Substitutions in an antibody Fv against an Acidobacteriota KTSC domain-containing protein

Target: MPRAKKRTNRQRVKSSVIATVGYDAGDRRLEVAFHNGRVYAYLDVPASVYEKLVTAESVGKVFNEEVRPHYKAELVEDAVRV

Starting Fv, with heavy (HC) and light (LC) chains each numbered sequentially: VH: DVQLQESGPSLVKPSQTLSLTCSVTGDSITSRAWSWIRKFPGNRLEYMGFVSYGGETYYNPSLKSRISITRDTSKNQYYLDLNSVTTEDTATYYCANTNRPYWGQGTLVTVSA VL: DIVLTQSPATLSVTPGNSVSLSCRASQSIGRALHWYQQKSHESPRLLIKYASERVSGIPSRFSGSGSGTDFTLSINSVETEDFGMYFCQQPGEIFDTFGGGTKLEIK

Backbone model:
Amino acid sequence: MPRAKKRTNRQRVKSSVIATVGYDAGDRRLEVAFHNGRVYAYLDVPASVYEKLVTAESVGKVFNEEVRPHYKAELVEDAVRV
Amino acid sequence: DVQLQESGPSLVKPSQTLSLTCSVTGDSITSRAWSWIRKFPGNRLEYMGFVSYGGETYYNPSLKSRISITRDTSKNQYYLDLNSVTTEDTATYYCANTNRPYWGQGTLVTVSA
Amino acid sequence: DIVLTQSPATLSVTPGNSVSLSCRASQSIGRALHWYQQKSHESPRLLIKYASERVSGIPSRFSGSGSGTDFTLSINSVETEDFGMYFCQQPGEIFDTFGGGTKLEIK
Repeated sequence: MPRAKKRTNRQRVKSSVIATVGYDAGDRRLEVAFHNGRVYAYLDVPASVYEKLVTAESVGKVFNEEVRPHYKAELVEDAVRV
Repeated sequence: DVQLQESGPSLVKPSQTLSLTCSVTGDSITSRAWSWIRKFPGNRLEYMGFVSYGGETYYNPSLKSRISITRDTSKNQYYLDLNSVTTEDTATYYCANTNRPYWGQGTLVTVSA
Repeated sequence: DIVLTQSPATLSVTPGNSVSLSCRASQSIGRALHWYQQKSHESPRLLIKYASERVSGIPSRFSGSGSGTDFTLSINSVETEDFGMYFCQQPGEIFDTFGGGTKLEIK
């Protein structure tokens, strides 16, 4: 399967765990980059969950409660440095 | 070519601080996260912690009160300090980036009176 | 917290025979599971990434399978250079988790 793909634009967030977050509404794909340099993509994520995440007082808490337990994750290859 | 090399003493006395250096060549230390990982005599691996590309540090809770990771961007080096060691800290210590991966060759540190 | 449990702890095999090594995750990790080989006095060597993708340069007798919680590393026709430690690794969001390892030794 070819790996050609559009890149998801990610924005920085204030979190001890999460470095950047990006969302592709067409694919319902949430990308979360962590401070260790890894990126996970979360699949079939509603836009409302993304909006809750990026507007939260604690991005990490919302991620742990609203994203991680509910959506299938794929480990993405090393993130391109931003 | 990225290379990691550990250096430091091979013998440390109990209650002292274990201090190691990782020298990184072939890449800037600020472009990646860099880790310390150790392997005990029974072959169990423990992820100790890392310093992020931005210089923030993250420590395994099992070591939190004893571990410090620092870096010197001008020397392209990062460091491990592990305080108050006991014989149970005897292990081979690796500097690493497990995303690529890159591993140093490892250095055995024995804690003995 | 993810725990990886490898079994068996030690596996004795005559060269030429085939073996399978198990790694079980305490919760689903999808295909985010890598396999390493480590021989005495060497650094860990990545064999398989993402449960089943053999790294370039790794002999085809190594293969990986599984997803979710159960993962297997298979070595067909073990060669003498294959003896050593094998461990699985989950590339975590903050820290890596390693399995306890399987020692592959000559019977």

All structures, and all verdicts on whether binding rises, falls or holds, are computed rather than measured.

1. LC Gly92, in CDR-L3, hydrogen-bonds through its backbone to target Asn36 and Arg38. Is LC p.Gly92Asp harmful or helpful to the complex? Prediction: harmful. The variant cannot be placed reliably on the target. The loop may need glycine's small size or backbone freedom.

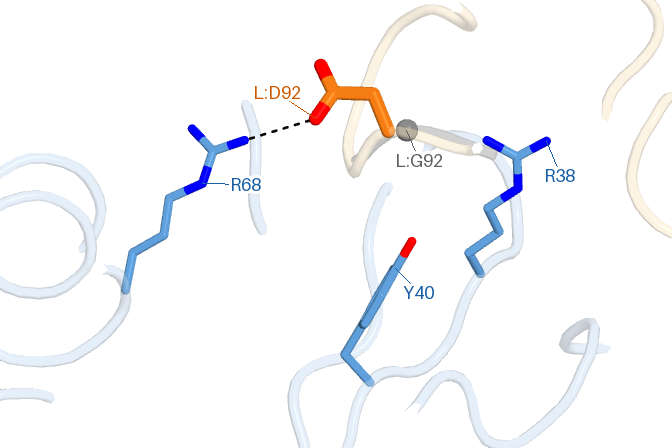
LC p.Gly92Asp near target Arg38, Tyr40 and Arg68, with the old side chain gray, the new one orange and target residues blue. These views use one predicted model apiece and draw its polar contacts as dashes; a bond that most other predictions lack is treated as absent in the text.

2. HC Thr30, in CDR-H1, has no lasting target contact. Is HC p.Thr30Asp an improvement over the parent sequence? Prediction: no, it is about on par, and the parent stays. Aspartate finds no partner either, so its charge probably faces solvent.

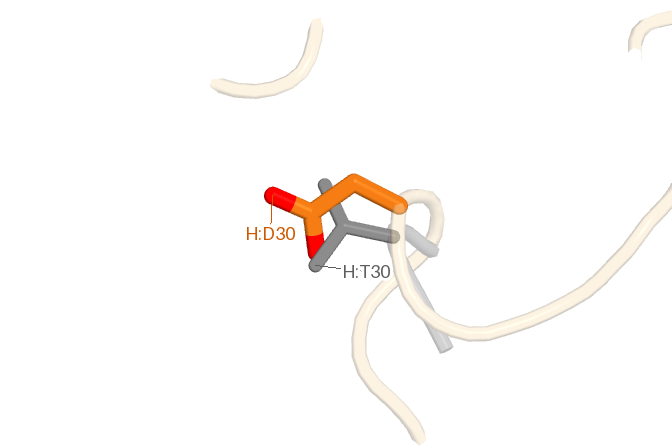
HC p.Thr30Asp, with no target residue near enough to draw.

3. LC Ala32, in CDR-L1, rests against target Leu75. How, in brief, does LC p.Ala32Val change binding? Prediction: it erodes binding. Valine keeps that contact and adds target Tyr40, but its branched side chain may crowd a spot that suits a methyl group.

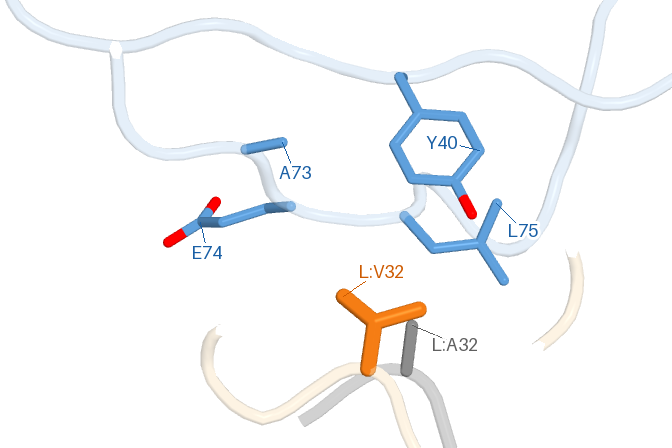
LC p.Ala32Val beside target Tyr40, Ala73, Glu74 and Leu75.

4. HC Phe50, in CDR-H2, lies against target His35 and Asn36. In CDR-L3, LC Gln89 grazes target Arg38, LC Gly92 has its backbone bonds, and LC Ile94 meets target Val17 and bonds through its backbone to Asn36. How would HC p.Phe50Ile + LC p.Gln89Arg + LC p.Gly92Tyr + LC p.Ile94Pro change engagement? Prediction: it weakens greatly. No dependable complex emerges. Tyrosine's bulk and proline's missing backbone NH are both plausible culprits.

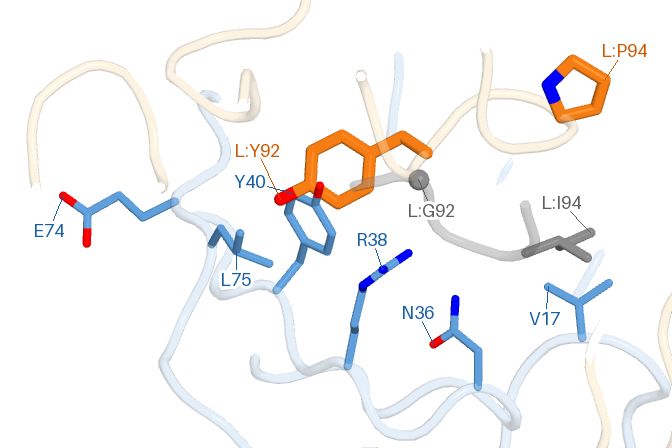
LC p.Gly92Tyr + LC p.Ile94Pro, overlaid on the parent's pose, near target Val17, Asn36, Arg38 and Tyr40.

5. HC Phe50 covers target His35 and Asn36, while LC Tyr50, in CDR-L2, leans on target Leu75. Could HC p.Phe50Gly + LC p.Tyr50Asn cost the binder some grip? Prediction: yes, the grip loosens. The binding orientation becomes uncertain, perhaps because two aromatic surfaces vanish together.

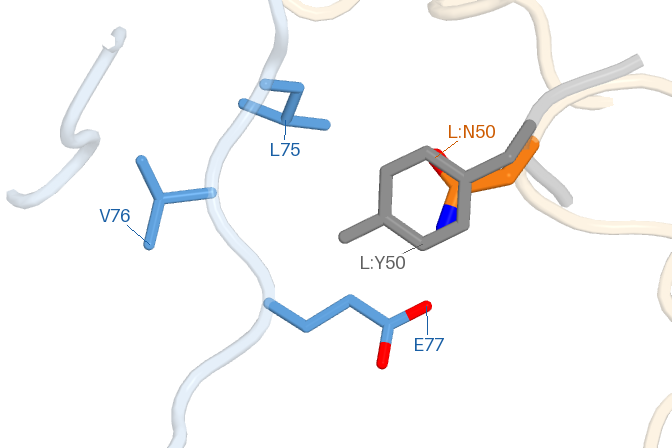
LC p.Tyr50Asn near target Leu75, Val76 and Glu77.

6. HC Ser31 has no regular partner, LC His34 brushes target Leu75, LC Ile94 contacts target Val17 and Asn36, and LC Asp96 forms a salt bridge with target Arg38. Would HC p.Ser31Tyr + LC p.His34Ile + LC p.Ile94Gln + LC p.Asp96Tyr hurt binding? Prediction: yes, badly. No trustworthy arrangement results. Losing the salt bridge is a likely contributor, though it is not isolated.

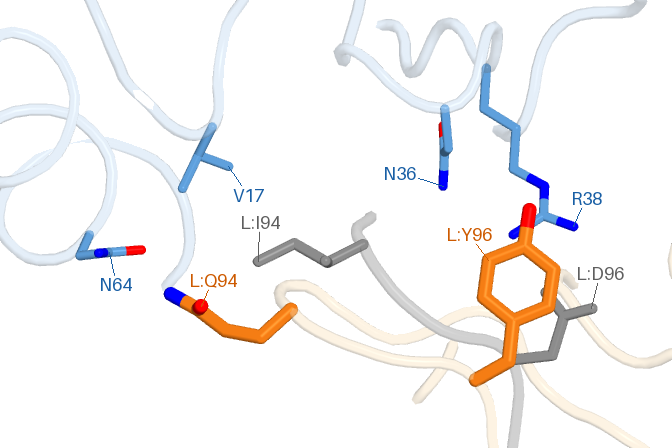
LC p.Ile94Gln + LC p.Asp96Tyr, overlaid on the parent's pose, near target Val17, Asn36, Arg38 and Asn64.

7. HC Phe50 spans target His35 and Asn36. Is HC p.Phe50Met helpful or harmful? Prediction: harmful. Methionine reaches only Asn36, although HC Ser52 picks up His35. A flat ring probably supports this target loop better than a flexible chain does.

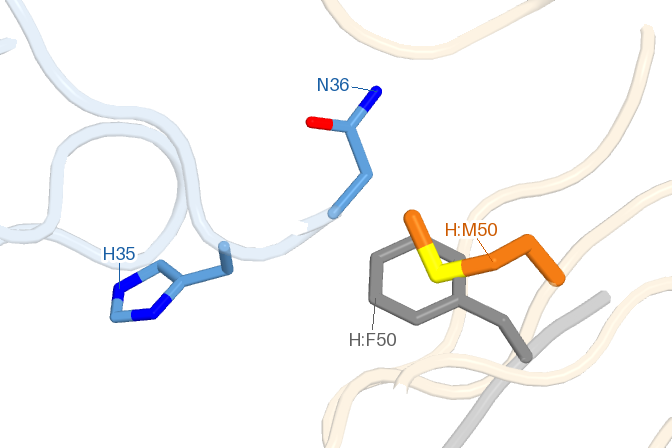
HC p.Phe50Met beside target His35 and Asn36.

8. LC Phe95, in CDR-L3, only skims target Arg38. Does LC p.Phe95Lys improve on the parent sequence? Prediction: yes, and it becomes the new parent. Lysine merely brushes target Asn36 and Arg38, while target His35 trades HC Tyr58 for HC Ser52 and HC Glu56. The benefit may be indirect, through a shift in how the Fv sits.

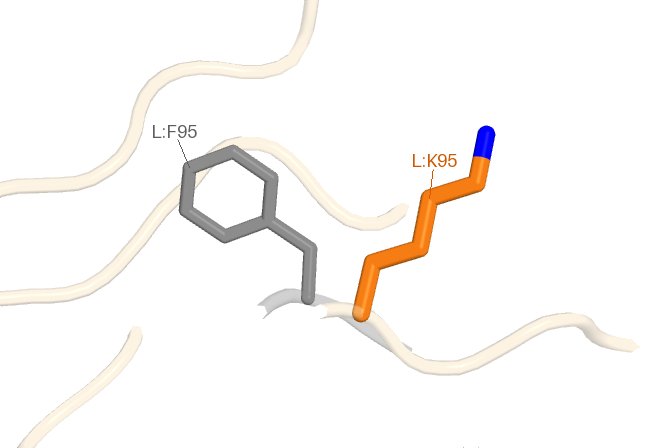
LC p.Phe95Lys, with no target residue in drawing range.

9. LC Tyr50 now lies against target Leu75 and Glu77 and hydrogen-bonds to the backbone of target Asp78; LC Asp96 pairs with target Arg38. What does LC p.Tyr50Phe + LC p.Asp96Gln do to binding? Prediction: it erodes binding severely. The Fv finds no convincing placement. Both substitutions roughly preserve shape, so the missing hydroxyl, the missing charge or both may be responsible.

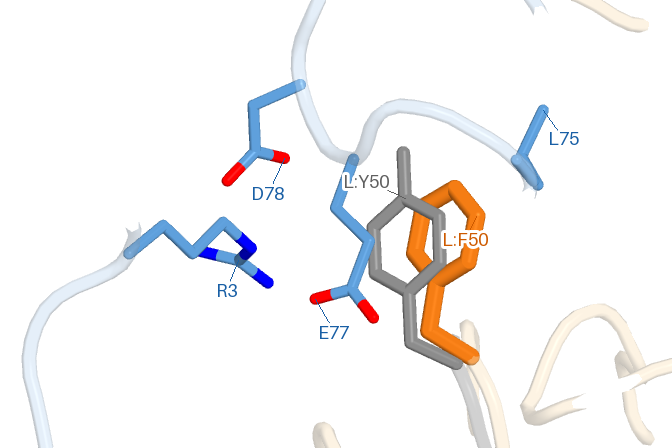
LC p.Tyr50Phe, overlaid on the parent's pose, near target Arg3, Leu75, Glu77 and Asp78.

10. HC Phe50 meets target His35 and Asn36, and HC Arg100 currently lacks a stable partner. LC Glu53 pairs with target Arg3 but sits near target Glu77, and LC Asp96 holds target Arg38. How would HC p.Phe50Tyr + HC p.Arg100Met + LC p.Glu53Tyr + LC p.Asp96Tyr alter engagement? Prediction: it weakens sharply. The complex cannot be modelled with confidence. Suspicion again falls on losing LC Asp96, without proof.

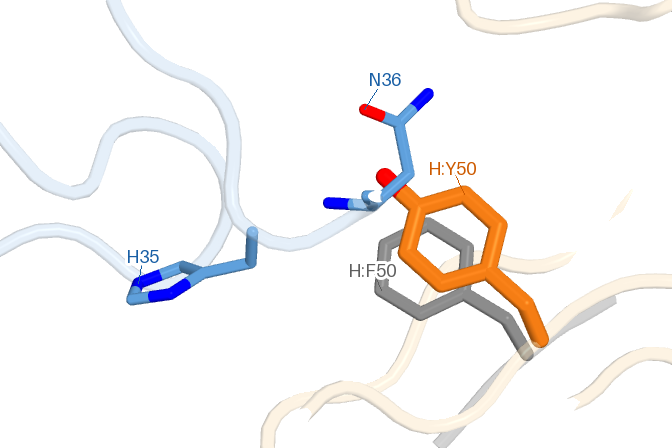
HC p.Phe50Tyr, overlaid on the parent's pose, beside target His35 and Asn36.

11. HC Ser31 makes no consistent contact, and LC Lys95 grazes target Asn36 and Arg38. Could HC p.Ser31Thr + LC p.Lys95Phe loosen the grip? Prediction: yes, a great deal. Threonine just reaches target Arg81, and phenylalanine skims Arg38. Target His35 returns to HC Tyr58, and a salt bridge between LC Arg31 and target Glu77 disappears. This largely mirrors round 8, implicating the reversion, though threonine may contribute.

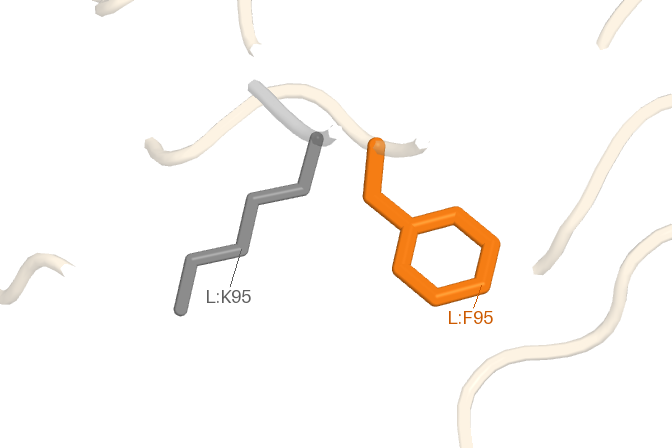
LC p.Lys95Phe, with no target residue close enough to show.

12. HC Tyr53, in CDR-H2, lightly touches target Ala19 and His35; LC Gly30, in CDR-L1, has no fixed partner. Would HC p.Tyr53Ser + LC p.Gly30Ala hurt binding? Prediction: no, it should help, and both enter the parent sequence. Serine makes no lasting contact, alanine brushes target Ala73, and HC Arg100 comes near the like-charged target Arg81. These contacts do not explain the gain.

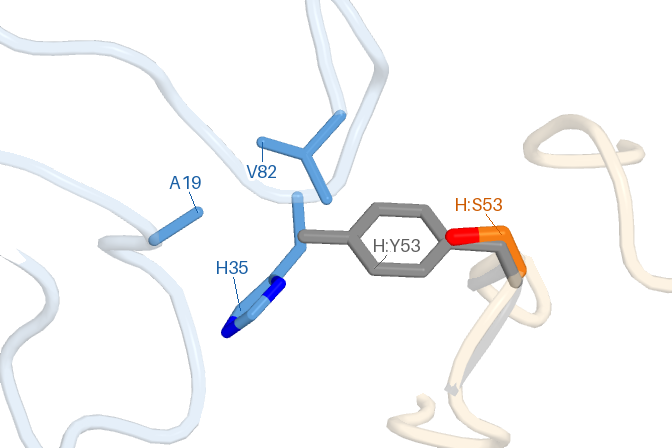
HC p.Tyr53Ser near target Ala19, His35 and Val82.

13. In this parent, LC Arg31 sits near target Arg3, another positive charge. Is LC p.Arg31Gly harmful or helpful? Prediction: harmful. Glycine holds no target contact, and relieving repulsion should have helped. Perhaps it loosens CDR-L1 or forfeits the pairing with target Glu77 seen in the previous parent.

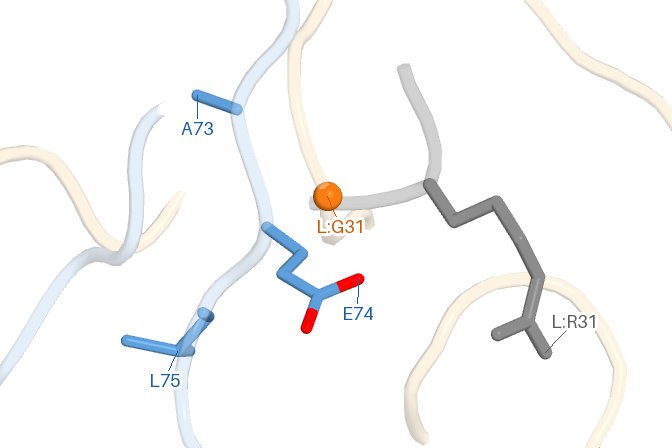
LC p.Arg31Gly, with the parent overlaid on the variant's pose, near target Ala73, Glu74 and Leu75.

14. HC Gly54 and HC Pro101 have no regular partners, LC Glu53 lies near the like-charged target Glu77, and LC Ile94 bonds through its backbone to target Asn36. Is HC p.Gly54Ser + HC p.Pro101Gly + LC p.Glu53Thr + LC p.Ile94Leu an improvement? Prediction: yes, and all four are carried forward. Leucine nestles against target Val17 and Phe34, serine grazes target His35, and glycine and threonine stay clear. HC Arg32 and HC Asn99 gain target Val82 and Val80, respectively, though LC Gly92 and LC Leu94 lack the earlier Asn36 bonds. Better hydrophobic packing and less repulsion, at both LC position 53 and HC Arg100, may share the credit.

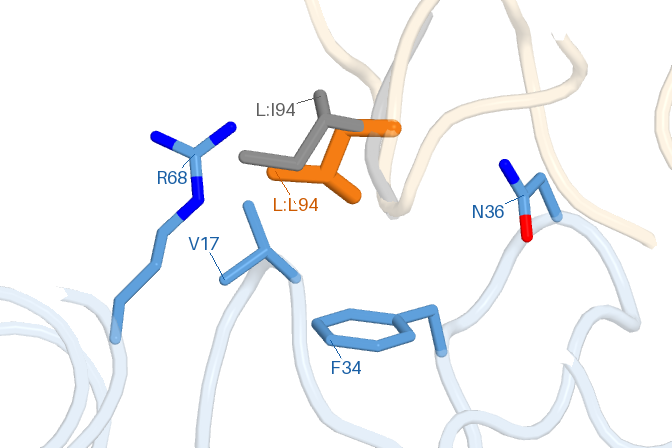
LC p.Ile94Leu near target Val17, Phe34, Asn36 and Arg68.

15. HC Glu56 rests on target Ser16 and His35, and the LC Gly92 backbone bonds to target Arg38. How does HC p.Glu56Tyr + LC p.Gly92Ser affect binding? Prediction: it erodes binding drastically. No credible docking remains. As in round 1, LC position 92 may resist a side chain, but the tyrosine could also be at fault.

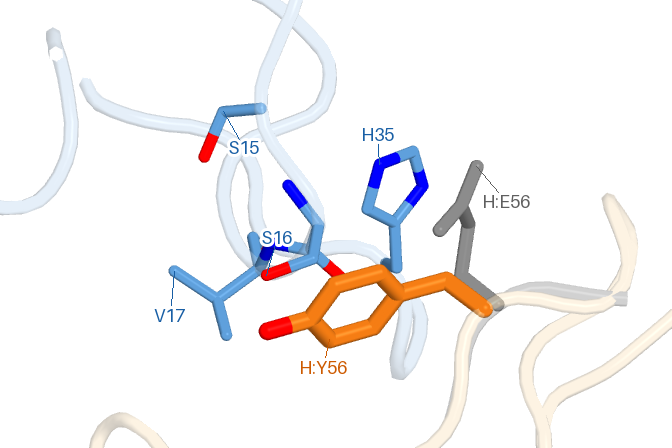
HC p.Glu56Tyr, overlaid on the parent's pose, near target Ser15, Ser16, Val17 and His35.

16. HC Arg32 touches target Val82, HC Glu56 meets target Ser16 and His35, and LC Ile29 has no steady partner. HC Asn99, in CDR-H3, touches target Val80 and hydrogen-bonds to target Arg38 and the Asn36 backbone. How would HC p.Arg32Ile + HC p.Glu56Phe + HC p.Asn99Val + LC p.Ile29Val change engagement? Prediction: it weakens greatly. Isoleucine loses Val82, phenylalanine keeps glutamate's neighbours, and LC Val29 stays clear. HC Val99 only presses against Arg38, so its lost hydrogen bonds are a plausible cause.

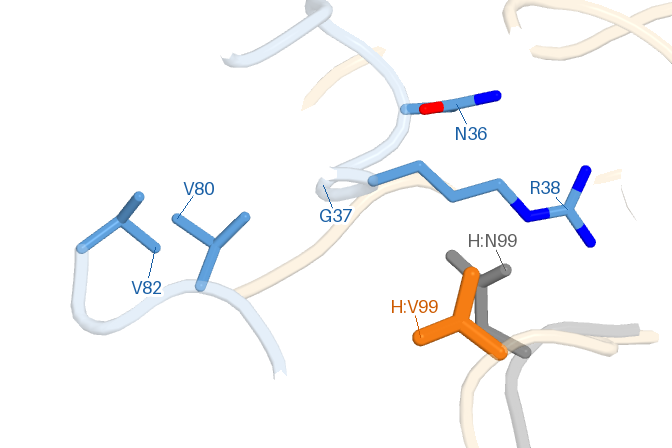
HC p.Asn99Val near target Asn36, Gly37, Arg38, Val80 and Val82.

17. LC Tyr50 covers target Leu75 and Glu77 and bonds to the target Asp78 backbone. Could LC p.Tyr50Arg cost some grip? Prediction: yes, much of it. Arginine forms a salt bridge with Glu77 but abandons Leu75 and Asp78, while LC Arg31 loses its own bridge to Glu77. LC Gly92 regains target Asn36, but contacts with target Val80 and Phe34 are lost. The new charge pair apparently cannot replace tyrosine's ring and hydroxyl.

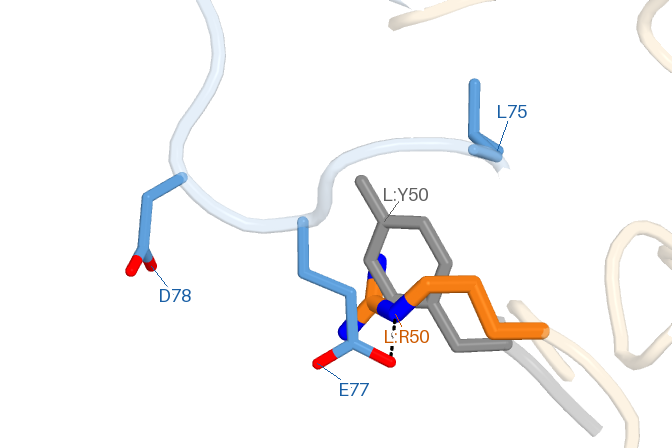
LC p.Tyr50Arg beside target Leu75, Glu77 and Asp78.

The best design comes from round 14 and also carries the substitutions of rounds 8 and 12. Its interface is modelled confidently, and it is predicted to bind far better than the starting Fv.

Final sequence: VH: DVQLQESGPSLVKPSQTLSLTCSVTGDSITSRAWSWIRKFPGNRLEYMGFVSSSGETYYNPSLKSRISITRDTSKNQYYLDLNSVTTEDTATYYCANTNRGYWGQGTLVTVSA VL: DIVLTQSPATLSVTPGNSVSLSCRASQSIARALHWYQQKSHESPRLLIKYASTRVSGIPSRFSGSGSGTDFTLSINSVETEDFGMYFCQQPGELKDTFGGGTKLEIK

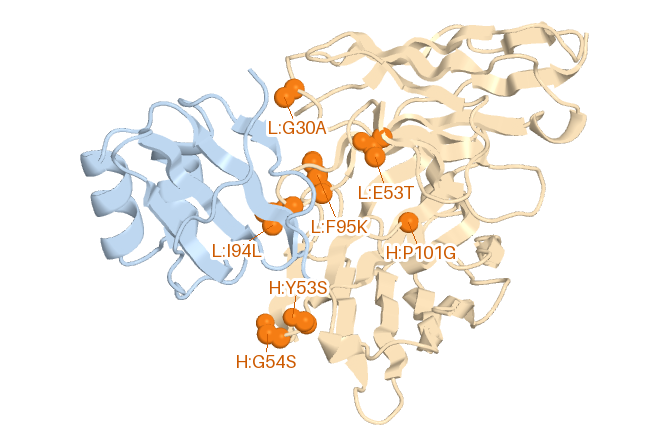
The final complex, with the target pale blue, the binder pale orange and side chains that differ from the start as orange spheres.

What does this target want? Around its Asn36 and Arg38, the predictions favor a polar network: LC Asp96 for charge, HC Thr98 and HC Asn99 for hydrogen bonds, and an unencumbered LC Gly92 backbone. LC Pro91 also contacts target Arg38, Tyr40 and Leu75, while LC Glu93 bonds to target Asn36, Tyr42 and Arg68, though neither was varied.

Around that core, they favor HC Phe50 against target His35 and Asn36, small LC Ala32 and aromatic LC Tyr50 against target Leu75, and LC Arg31 within reach of target Glu77. Lysine is preferred to phenylalanine at LC position 95. LC Leu94 against target Val17 and Phe34, and a neutral LC Thr53 near target Glu77, look suitable, though they arrived as part of a group.

The predictions argue against replacing LC Gly92, enlarging LC Ala32, giving up the ring at position 50 of either chain, or stripping away the polar partners of target Arg38, even when a replacement offers a new contact.